# Editing a nanobody against a DUF3343 protein

The target is a DUF3343 domain-containing protein from Eubacteriales, possibly a single domain of it.

Target sequence: MEYIITFESTSQAVQTERLLTDKGFKVRVMPLPSQINVGCGGCFRLEEQDLEGALRVLSDHQIGGIQVFQKTIVNKRTNYRLYPVNTQEEIEKDEE

Starting nanobody, numbered sequentially along the chain: QVQLVESGGGLVQPGGSLRLSCAASGFTLSTYAVNWYRQVPGQGLEWVTSISTKGYTNYADSVKGRFTVSRDNPKSTVSLQMNSLKPEDTGVYYCMAINYFNLGDKHWGQGTQVTVSS

Here is the predicted structure of the unmutated complex.
Amino acid sequence: MEYIITFESTSQAVQTERLLTDKGFKVRVMPLPSQINVGCGGCFRLEEQDLEGALRVLSDHQIGGIQVFQKTIVNKRTNYRLYPVNTQEEIEKDEE
Amino acid sequence: QVQLVESGGGLVQPGGSLRLSCAASGFTLSTYAVNWYRQVPGQGLEWVTSISTKGYTNYADSVKGRFTVSRDNPKSTVSLQMNSLKPEDTGVYYCMAINYFNLGDKHWGQGTQVTVSS
């Protein structure tokens, strides 16, 4: 099972590719699939086994503004479904 | 009360083994990825290993082949088997449970000391 991580900009995608490859992940920036018509910049393809590890690295480095899509086969057709994730800890602001 | 508690640390000779445990209470661990970090005195936290919600594992290069992480979701525990221990493995080991699919859902344990010394 495969996943696509999208970024807000090409610059962010390139910087994230470098970070993940430095941590041992096999990722490469690639063009967005035509079925994903939102966002800009590049994306990564990830296998299921690497998804949560990559999300850990993104979270540790406070990389936000990403979307994750799950690549699925439905009735012998490729489909991309938004896979809701949160890579940032929500900060409760309790201002006095 | 929500808690995540490490156990199984101790003193061991080089080449020895320890098995750490990370137990959740007050919440169900099955929807959480679990990460192990360690802190060597005078240094920041170093990532050691991770196990995903589906059981996929990843290891830092320094422990690959010597450490094995596993999970037992019915018991709400994660275990870290540490073999062929070296003095450089000495530190406080923390487990951290995170649900990447639910905002703000991160829990840290309080740590367990591992000392590898002759």

All structures and effects on binding described here come from computation rather than experiment.

## CDR3 and CDR2 around the target's E52 helix

What does Y100F, in the nanobody's CDR3, do to the starting design?

Prediction: The candidate is predicted to bind far better and becomes the template, the running best on which further edits are made. The starting design has no reliable placement on the target, so the contacts of Y100 are unknown. F100 rests against target E52, L55, R56 and T87, and its backbone hydrogen-bonds to that of target N86. Losing the hydroxyl may suit a surface formed by leucine and the carbon stems of charged side chains.

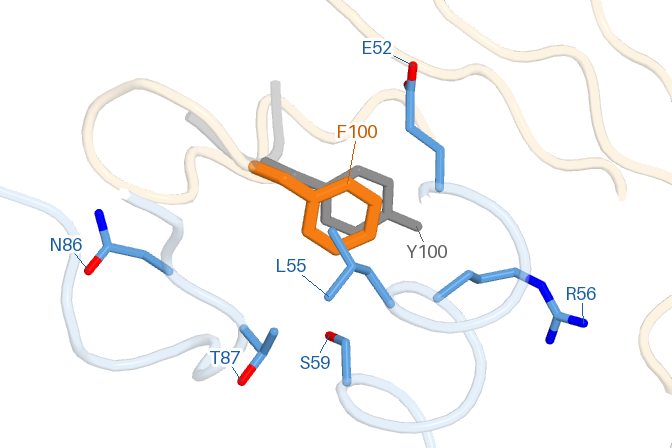
Y100F, with the old side chain in gray, the new one in orange and target E52, L55, R56, S59, N86 and T87 in blue. The close-ups each come from a single predicted structure, whose polar contacts are dashed; the description keeps to bonds found in a majority of the models.

How does the template respond to S52K+N102Y, one edit in CDR2 and one in CDR3?

Prediction: The pair is expected to reduce affinity sharply and is discarded. In the template, binder S52 lies against target E52 and binder N102 grazes target N86, whereas the candidate cannot be placed with confidence. Both replacements are larger, so crowding is plausible, but either could be responsible.

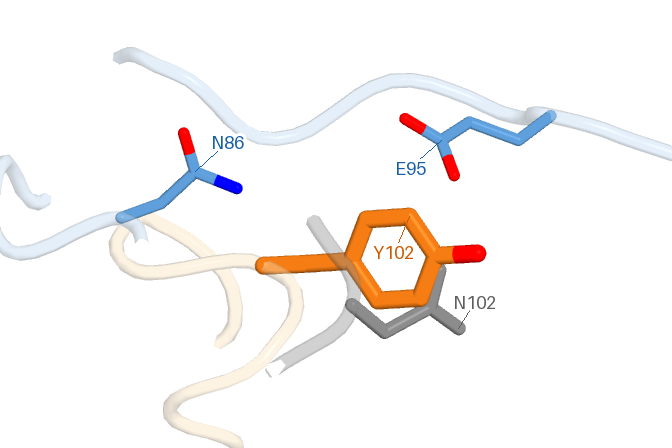
N102Y overlaid on the template's pose, near target N86 and E95.

What happens when L103P puts a proline into CDR3?

Prediction: This edit is predicted to be severely damaging, and the template keeps L103. The leucine only brushes target N86 and K93, yet with proline no dependable complex emerges. Proline restricts the backbone and removes its amide hydrogen, which may disturb the shape of the loop.

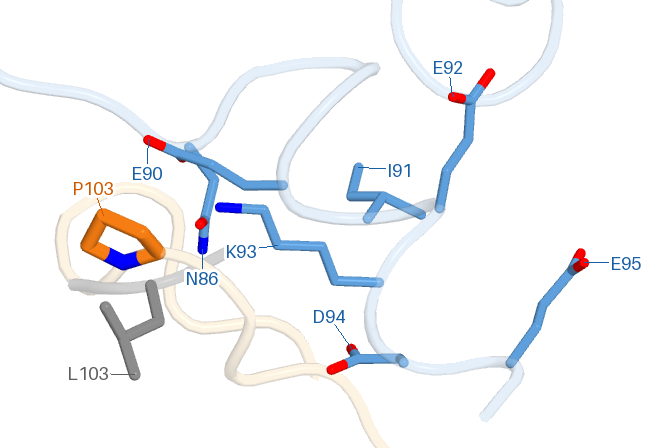
L103P with target N86 and the stretch from E90 to E95.

How does Y56N, in CDR2, affect binding?

Prediction: The candidate is predicted to bind much worse, so Y56 stays. The tyrosine lies against target E48 and Q49 at the start of the helix, and without it the binding mode becomes uncertain. Asparagine can still form hydrogen bonds, but probably cannot replace the ring's reach and broad surface.

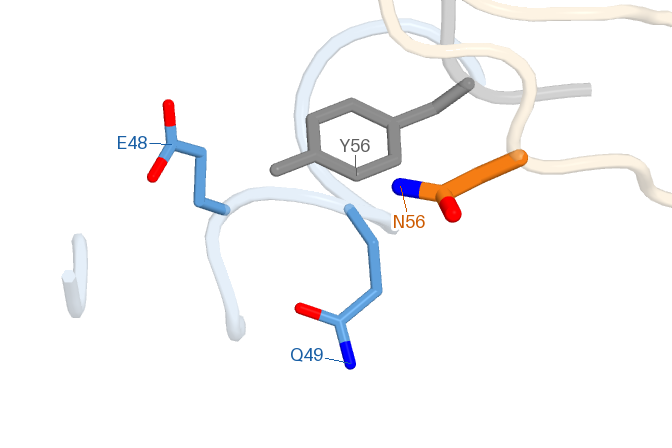
Y56N beside target E48 and Q49.

## CDR3 near target E90 and S59

What follows from L103I, which exchanges leucine for its isomer?

Prediction: The exchange is expected to reduce affinity greatly and is not kept. The light contacts of binder L103 with target N86 and K93 give way to an unresolved interface. Those contacts hardly explain so large an effect, although isoleucine branches closer to the backbone and may favor a different loop conformation.

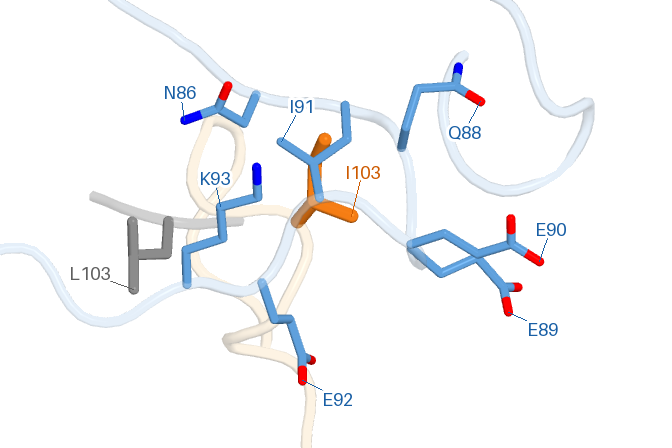
L103I superimposed on the template's pose, with target N86, E90 and K93 among its neighbors.

And what of L103S, a small polar residue at the same position?

Prediction: Serine is predicted to be advantageous, and this candidate becomes the template. Where leucine skimmed target N86 and K93, S103 settles against target E90 and makes a backbone-to-backbone hydrogen bond with it. That bond does not use the serine hydroxyl. A reasonable inference is that a small, unbranched residue lets the main chain approach in a way that leucine, isoleucine and proline do not.

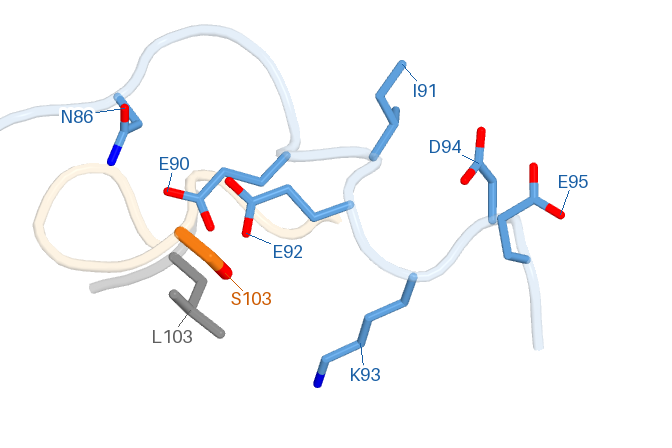
L103S alongside target N86 and residues E90 through E95.

What is the effect of K106L, farther along CDR3?

Prediction: The candidate is predicted to bind far worse and is set aside. Binder K106 donates a hydrogen bond to target S59, while the leucine version has no convincing bound arrangement. Leucine lacks both the donor group and the positive charge, either of which may matter against this acidic target.

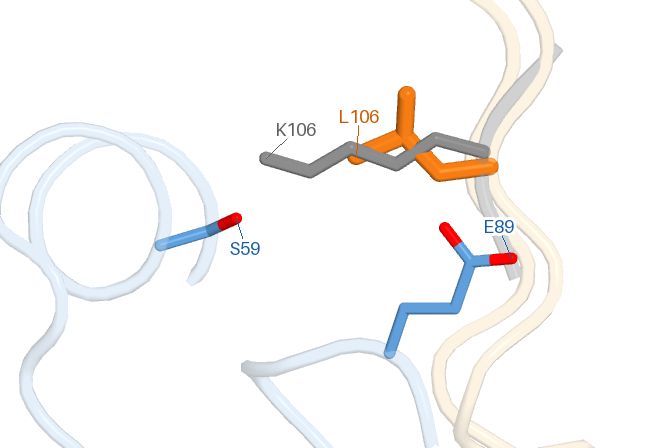
K106L laid over the template's pose, near target S59 and E89.

## Binder residues facing target E52

How does the nanobody fare with S52G in CDR2?

Prediction: The edit is predicted to be tolerated, with essentially no change, and the template retains serine. S52 sits snugly against target E52, whereas G52 makes only glancing contact. The serine side chain therefore seems to contribute little.

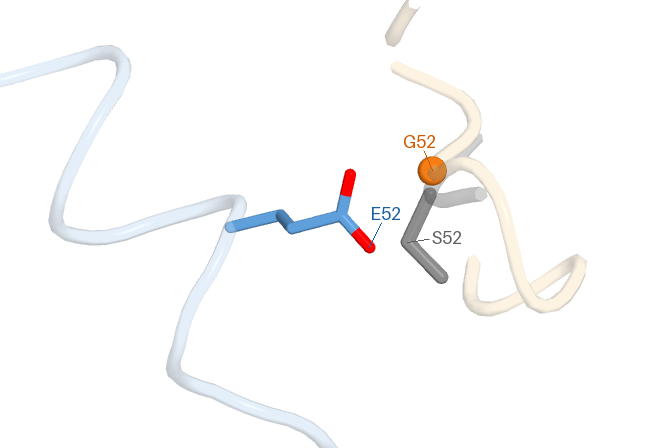
S52G next to target E52.

What does T53K do at the neighboring CDR2 position?

Prediction: It is expected to reduce affinity steeply, so threonine remains. Binder T53 presses against target E52 and hydrogen-bonds to it through both backbone and side chain. The lysine candidate has no trustworthy placement. An opposite charge on a long, flexible chain is apparently no substitute for a short hydroxyl group in a suitable position.

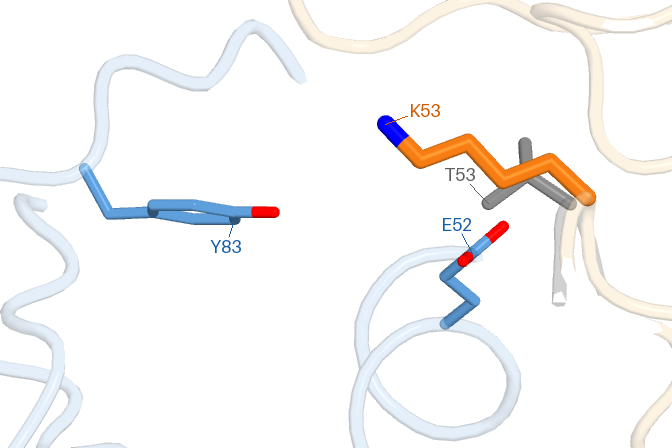
T53K on the template's pose, with target E52 and Y83.

In CDR3, what comes of F100R?

Prediction: Arginine is predicted to be highly damaging and is not adopted. Binder F100 covers target E52, L55 and R56 and bonds to the backbone of target N86, but no clear complex is found with R100. Although arginine might pair with the glutamate, it would also bring charge near the target's leucine and arginine, probably a poor exchange for a nonpolar ring.

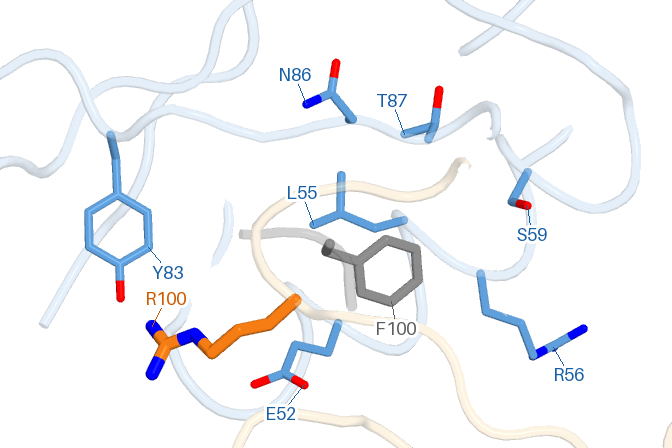
F100R overlaid on the template's pose, among target residues including E52, L55, R56 and N86.

How do T53H+G104S, in CDR2 and CDR3, act together?

Prediction: The candidate is predicted to bind much worse, leaving the template unchanged. Binder T53 has its hydrogen bonds to target E52, and binder G104 lightly meets target N86, Q88 and E89; after the edits, the interface is undefined. Losing the threonine hydroxyl or the flexibility of glycine could each explain this, and their effects cannot be separated.

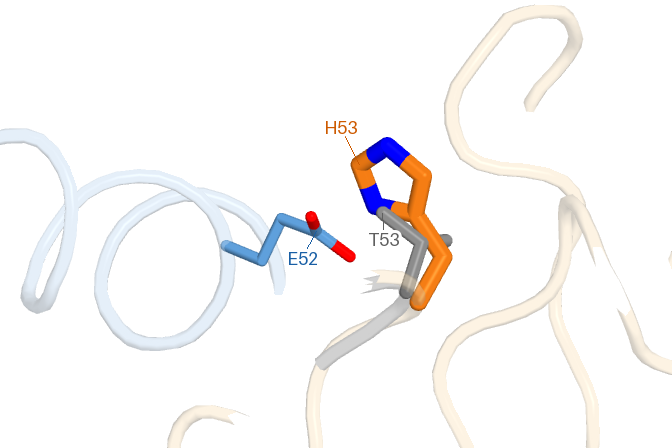
T53H superimposed on the template's pose beside target E52.

What happens when F101W enlarges an aromatic ring in CDR3?

Prediction: Tryptophan is expected to reduce affinity, so F101 is retained. Phenylalanine nestles against target E52, Y83 and V85, and tryptophan keeps these partners while also reaching target L55. The contacts do not account for the loss. The larger ring may fit less comfortably despite touching more of the target.

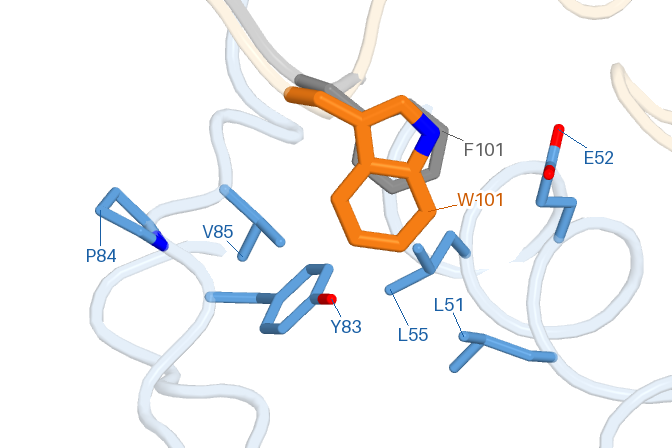
F101W with target L51, E52, L55, Y83, P84 and V85.

## CDR3 along the target loop from N86 to E89

What does the charge reversal D105K do?

Prediction: It is predicted to be tolerated, leaving binding about the same, and is not carried forward. Binder D105 lies against target E89, which K105 only grazes. Replacing like charges with opposite ones brings no evident gain, suggesting that charge matters little at this position.

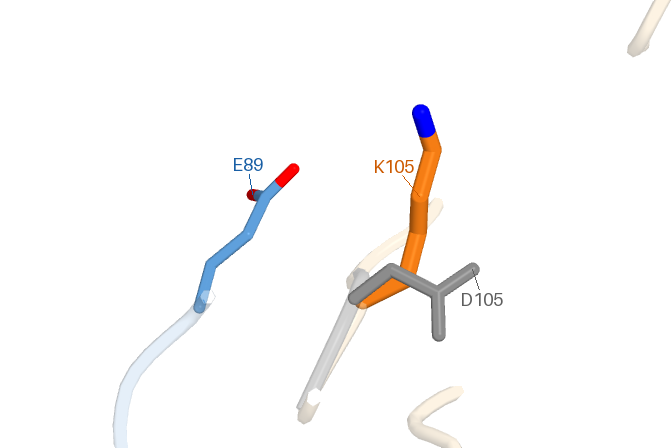
D105K beside target E89.

How does N99H, earlier in CDR3, turn out?

Prediction: This candidate is predicted to bind far worse and is dropped. Binder N99 has only marginal contact with target N86, yet the histidine version cannot be positioned reliably. Direct contacts offer little explanation; asparagine may instead help shape the loop that presents binder F100 and F101.

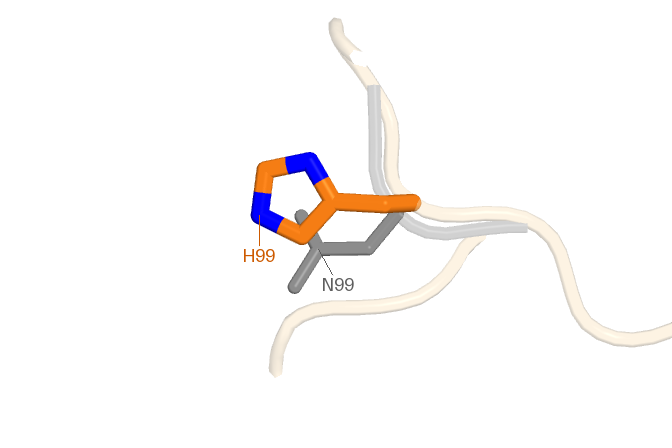
N99H on the template's pose, with no target residue close enough to be drawn.

What is the result of F100G, which removes the side chain?

Prediction: Glycine is predicted to be very damaging, and F100 stays. Nothing replaces the ring that meets target E52, L55 and R56, and no well-defined complex results. Glycine could in principle still form the backbone hydrogen bond to target N86, so that capacity alone appears insufficient.

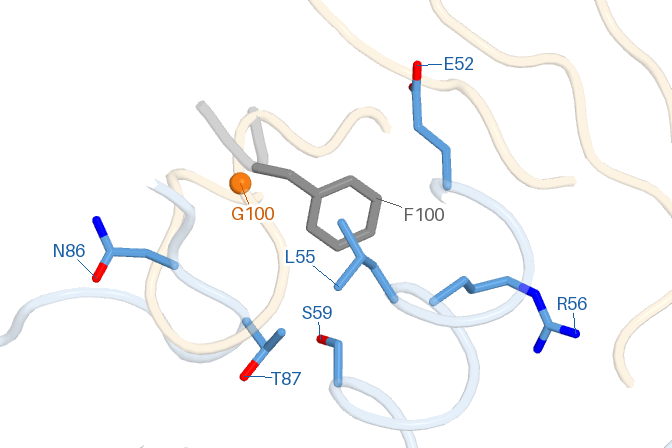
F100G laid over the template's pose, with target E52, L55, R56, S59, N86 and T87.

How does G104K, which adds a positive side chain to CDR3, compare with the template?

Prediction: It is expected to reduce affinity greatly, so glycine is kept. Binder G104 skims target N86, Q88 and E89, while the lysine candidate's contacts cannot be assigned. Any attraction to target E89 may be outweighed by added bulk or by the loss of backbone angles that glycine adopts easily.

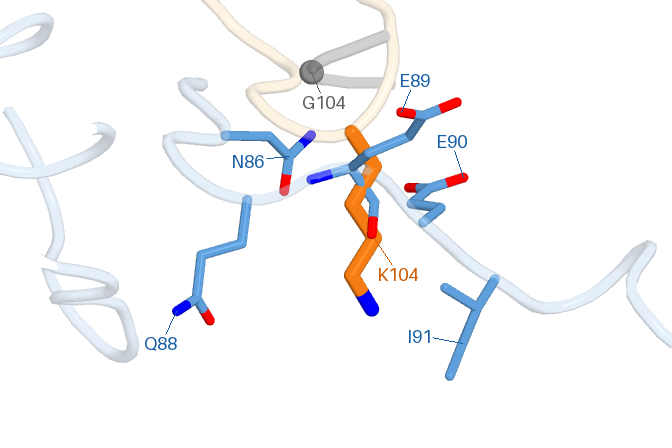
G104K overlaid on the template's pose, near target N86, Q88, E89, E90 and I91.

## CDR2 and CDR3 across the target's helix and loop

What do N58Y+D105E, in CDR2 and CDR3, do in combination?

Prediction: Together they are expected to enhance affinity, and both enter the template. Binder N58 scarcely reaches target F25, whereas Y58 rests on target G53 and hydrogen-bonds to the backbone of target Q49 and G53. Glycine leaves the helix surface open, which may let the ring come close. Meanwhile, binder E105 touches target E89 more lightly than D105 does. The new contacts point toward the tyrosine, but neither edit is tested alone, so the gain belongs to the pair.

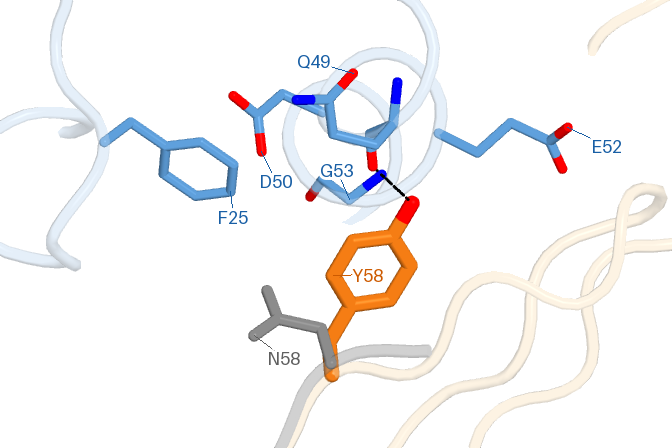
N58Y with target F25, Q49, D50, E52 and G53.

What happens with N99V, a branched nonpolar residue in CDR3?

Prediction: The candidate is predicted to bind much worse, and N99 remains. The asparagine's faint contact with target N86 does not explain why the valine version lacks a credible placement. Since histidine also fares badly here, a role for asparagine in supporting the loop is plausible.

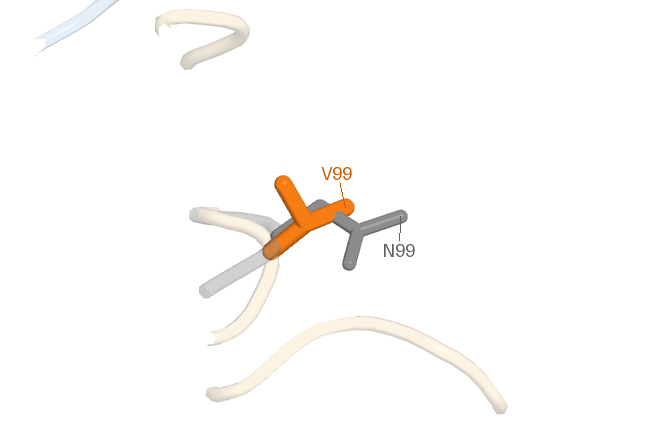
N99V superimposed on the template's pose, with no target residue near enough to show.

How does the template take S52N+F100L, in CDR2 and CDR3?

Prediction: The combination is predicted to be severely damaging and is rejected. In the template, both binder residues meet target E52, and F100 also engages target L55, R56 and N86; the candidate's binding mode is uncertain. Leucine may be a poor stand-in for the flat ring, in keeping with the sensitivity of position 100, but asparagine could also crowd position 52.

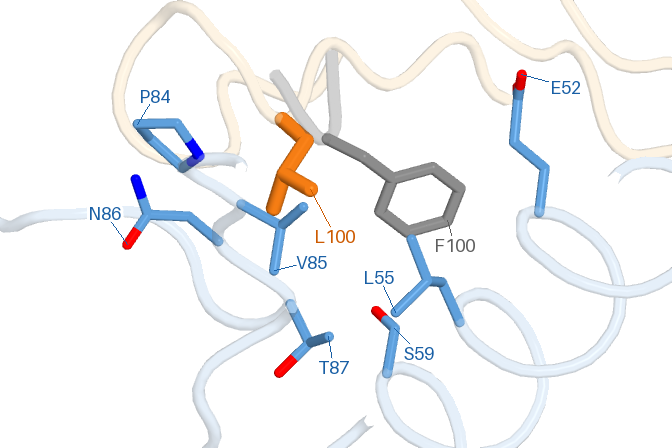
F100L on the template's pose, among target residues including E52, L55, V85 and N86.

## The whole interface

The best design overall carries N58Y+Y100F+L103S+D105E and is predicted to bind far better than the starting nanobody, with a confidently modelled interface.

Final sequence: QVQLVESGGGLVQPGGSLRLSCAASGFTLSTYAVNWYRQVPGQGLEWVTSISTKGYTYYADSVKGRFTVSRDNPKSTVSLQMNSLKPEDTGVYYCMAINFFNSGEKHWGQGTQVTVSS

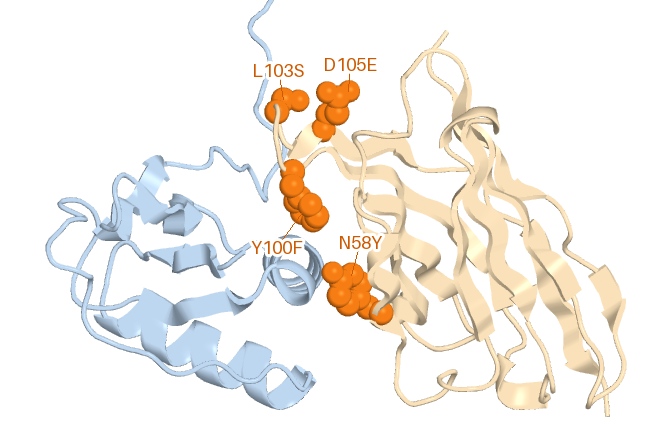
The final complex, with the target in pale blue, the binder in pale orange and side chains that differ from the start as orange spheres.

The predictions favor a binder that holds both the target's helical surface from E48 to D60 and its loop from Y83 to E90. Two binder phenylalanines bridge these regions: F100 meets target E52, L55, R56 and N86, while F101 meets target L51, E52, Y83 and V85. Tyrosine, arginine and glycine are strongly disfavored at 100, and tryptophan is a poorer choice at 101.

In CDR2, the favored residues are threonine at 53, hydrogen-bonded to target E52, and tyrosine at 56, against target E48 and Q49. Tyrosine at 58 is favored together with glutamate at 105. Binder K54 also forms a salt bridge with target E48, and framework residues Y37 and W47 meet target D60 and R56 respectively, though no edit tests these three.

In the rest of CDR3, the predictions favor asparagine at 99, a small serine at 103 for backbone pairing with target E90, glycine at 104 and lysine at 106 to reach target S59. They allow some freedom at binder positions 52 and 105. They argue against proline or isoleucine at 103, against placing lysine at 53 or 104 merely because a target glutamate is near, and against assuming that a loop residue with little contact is free to change.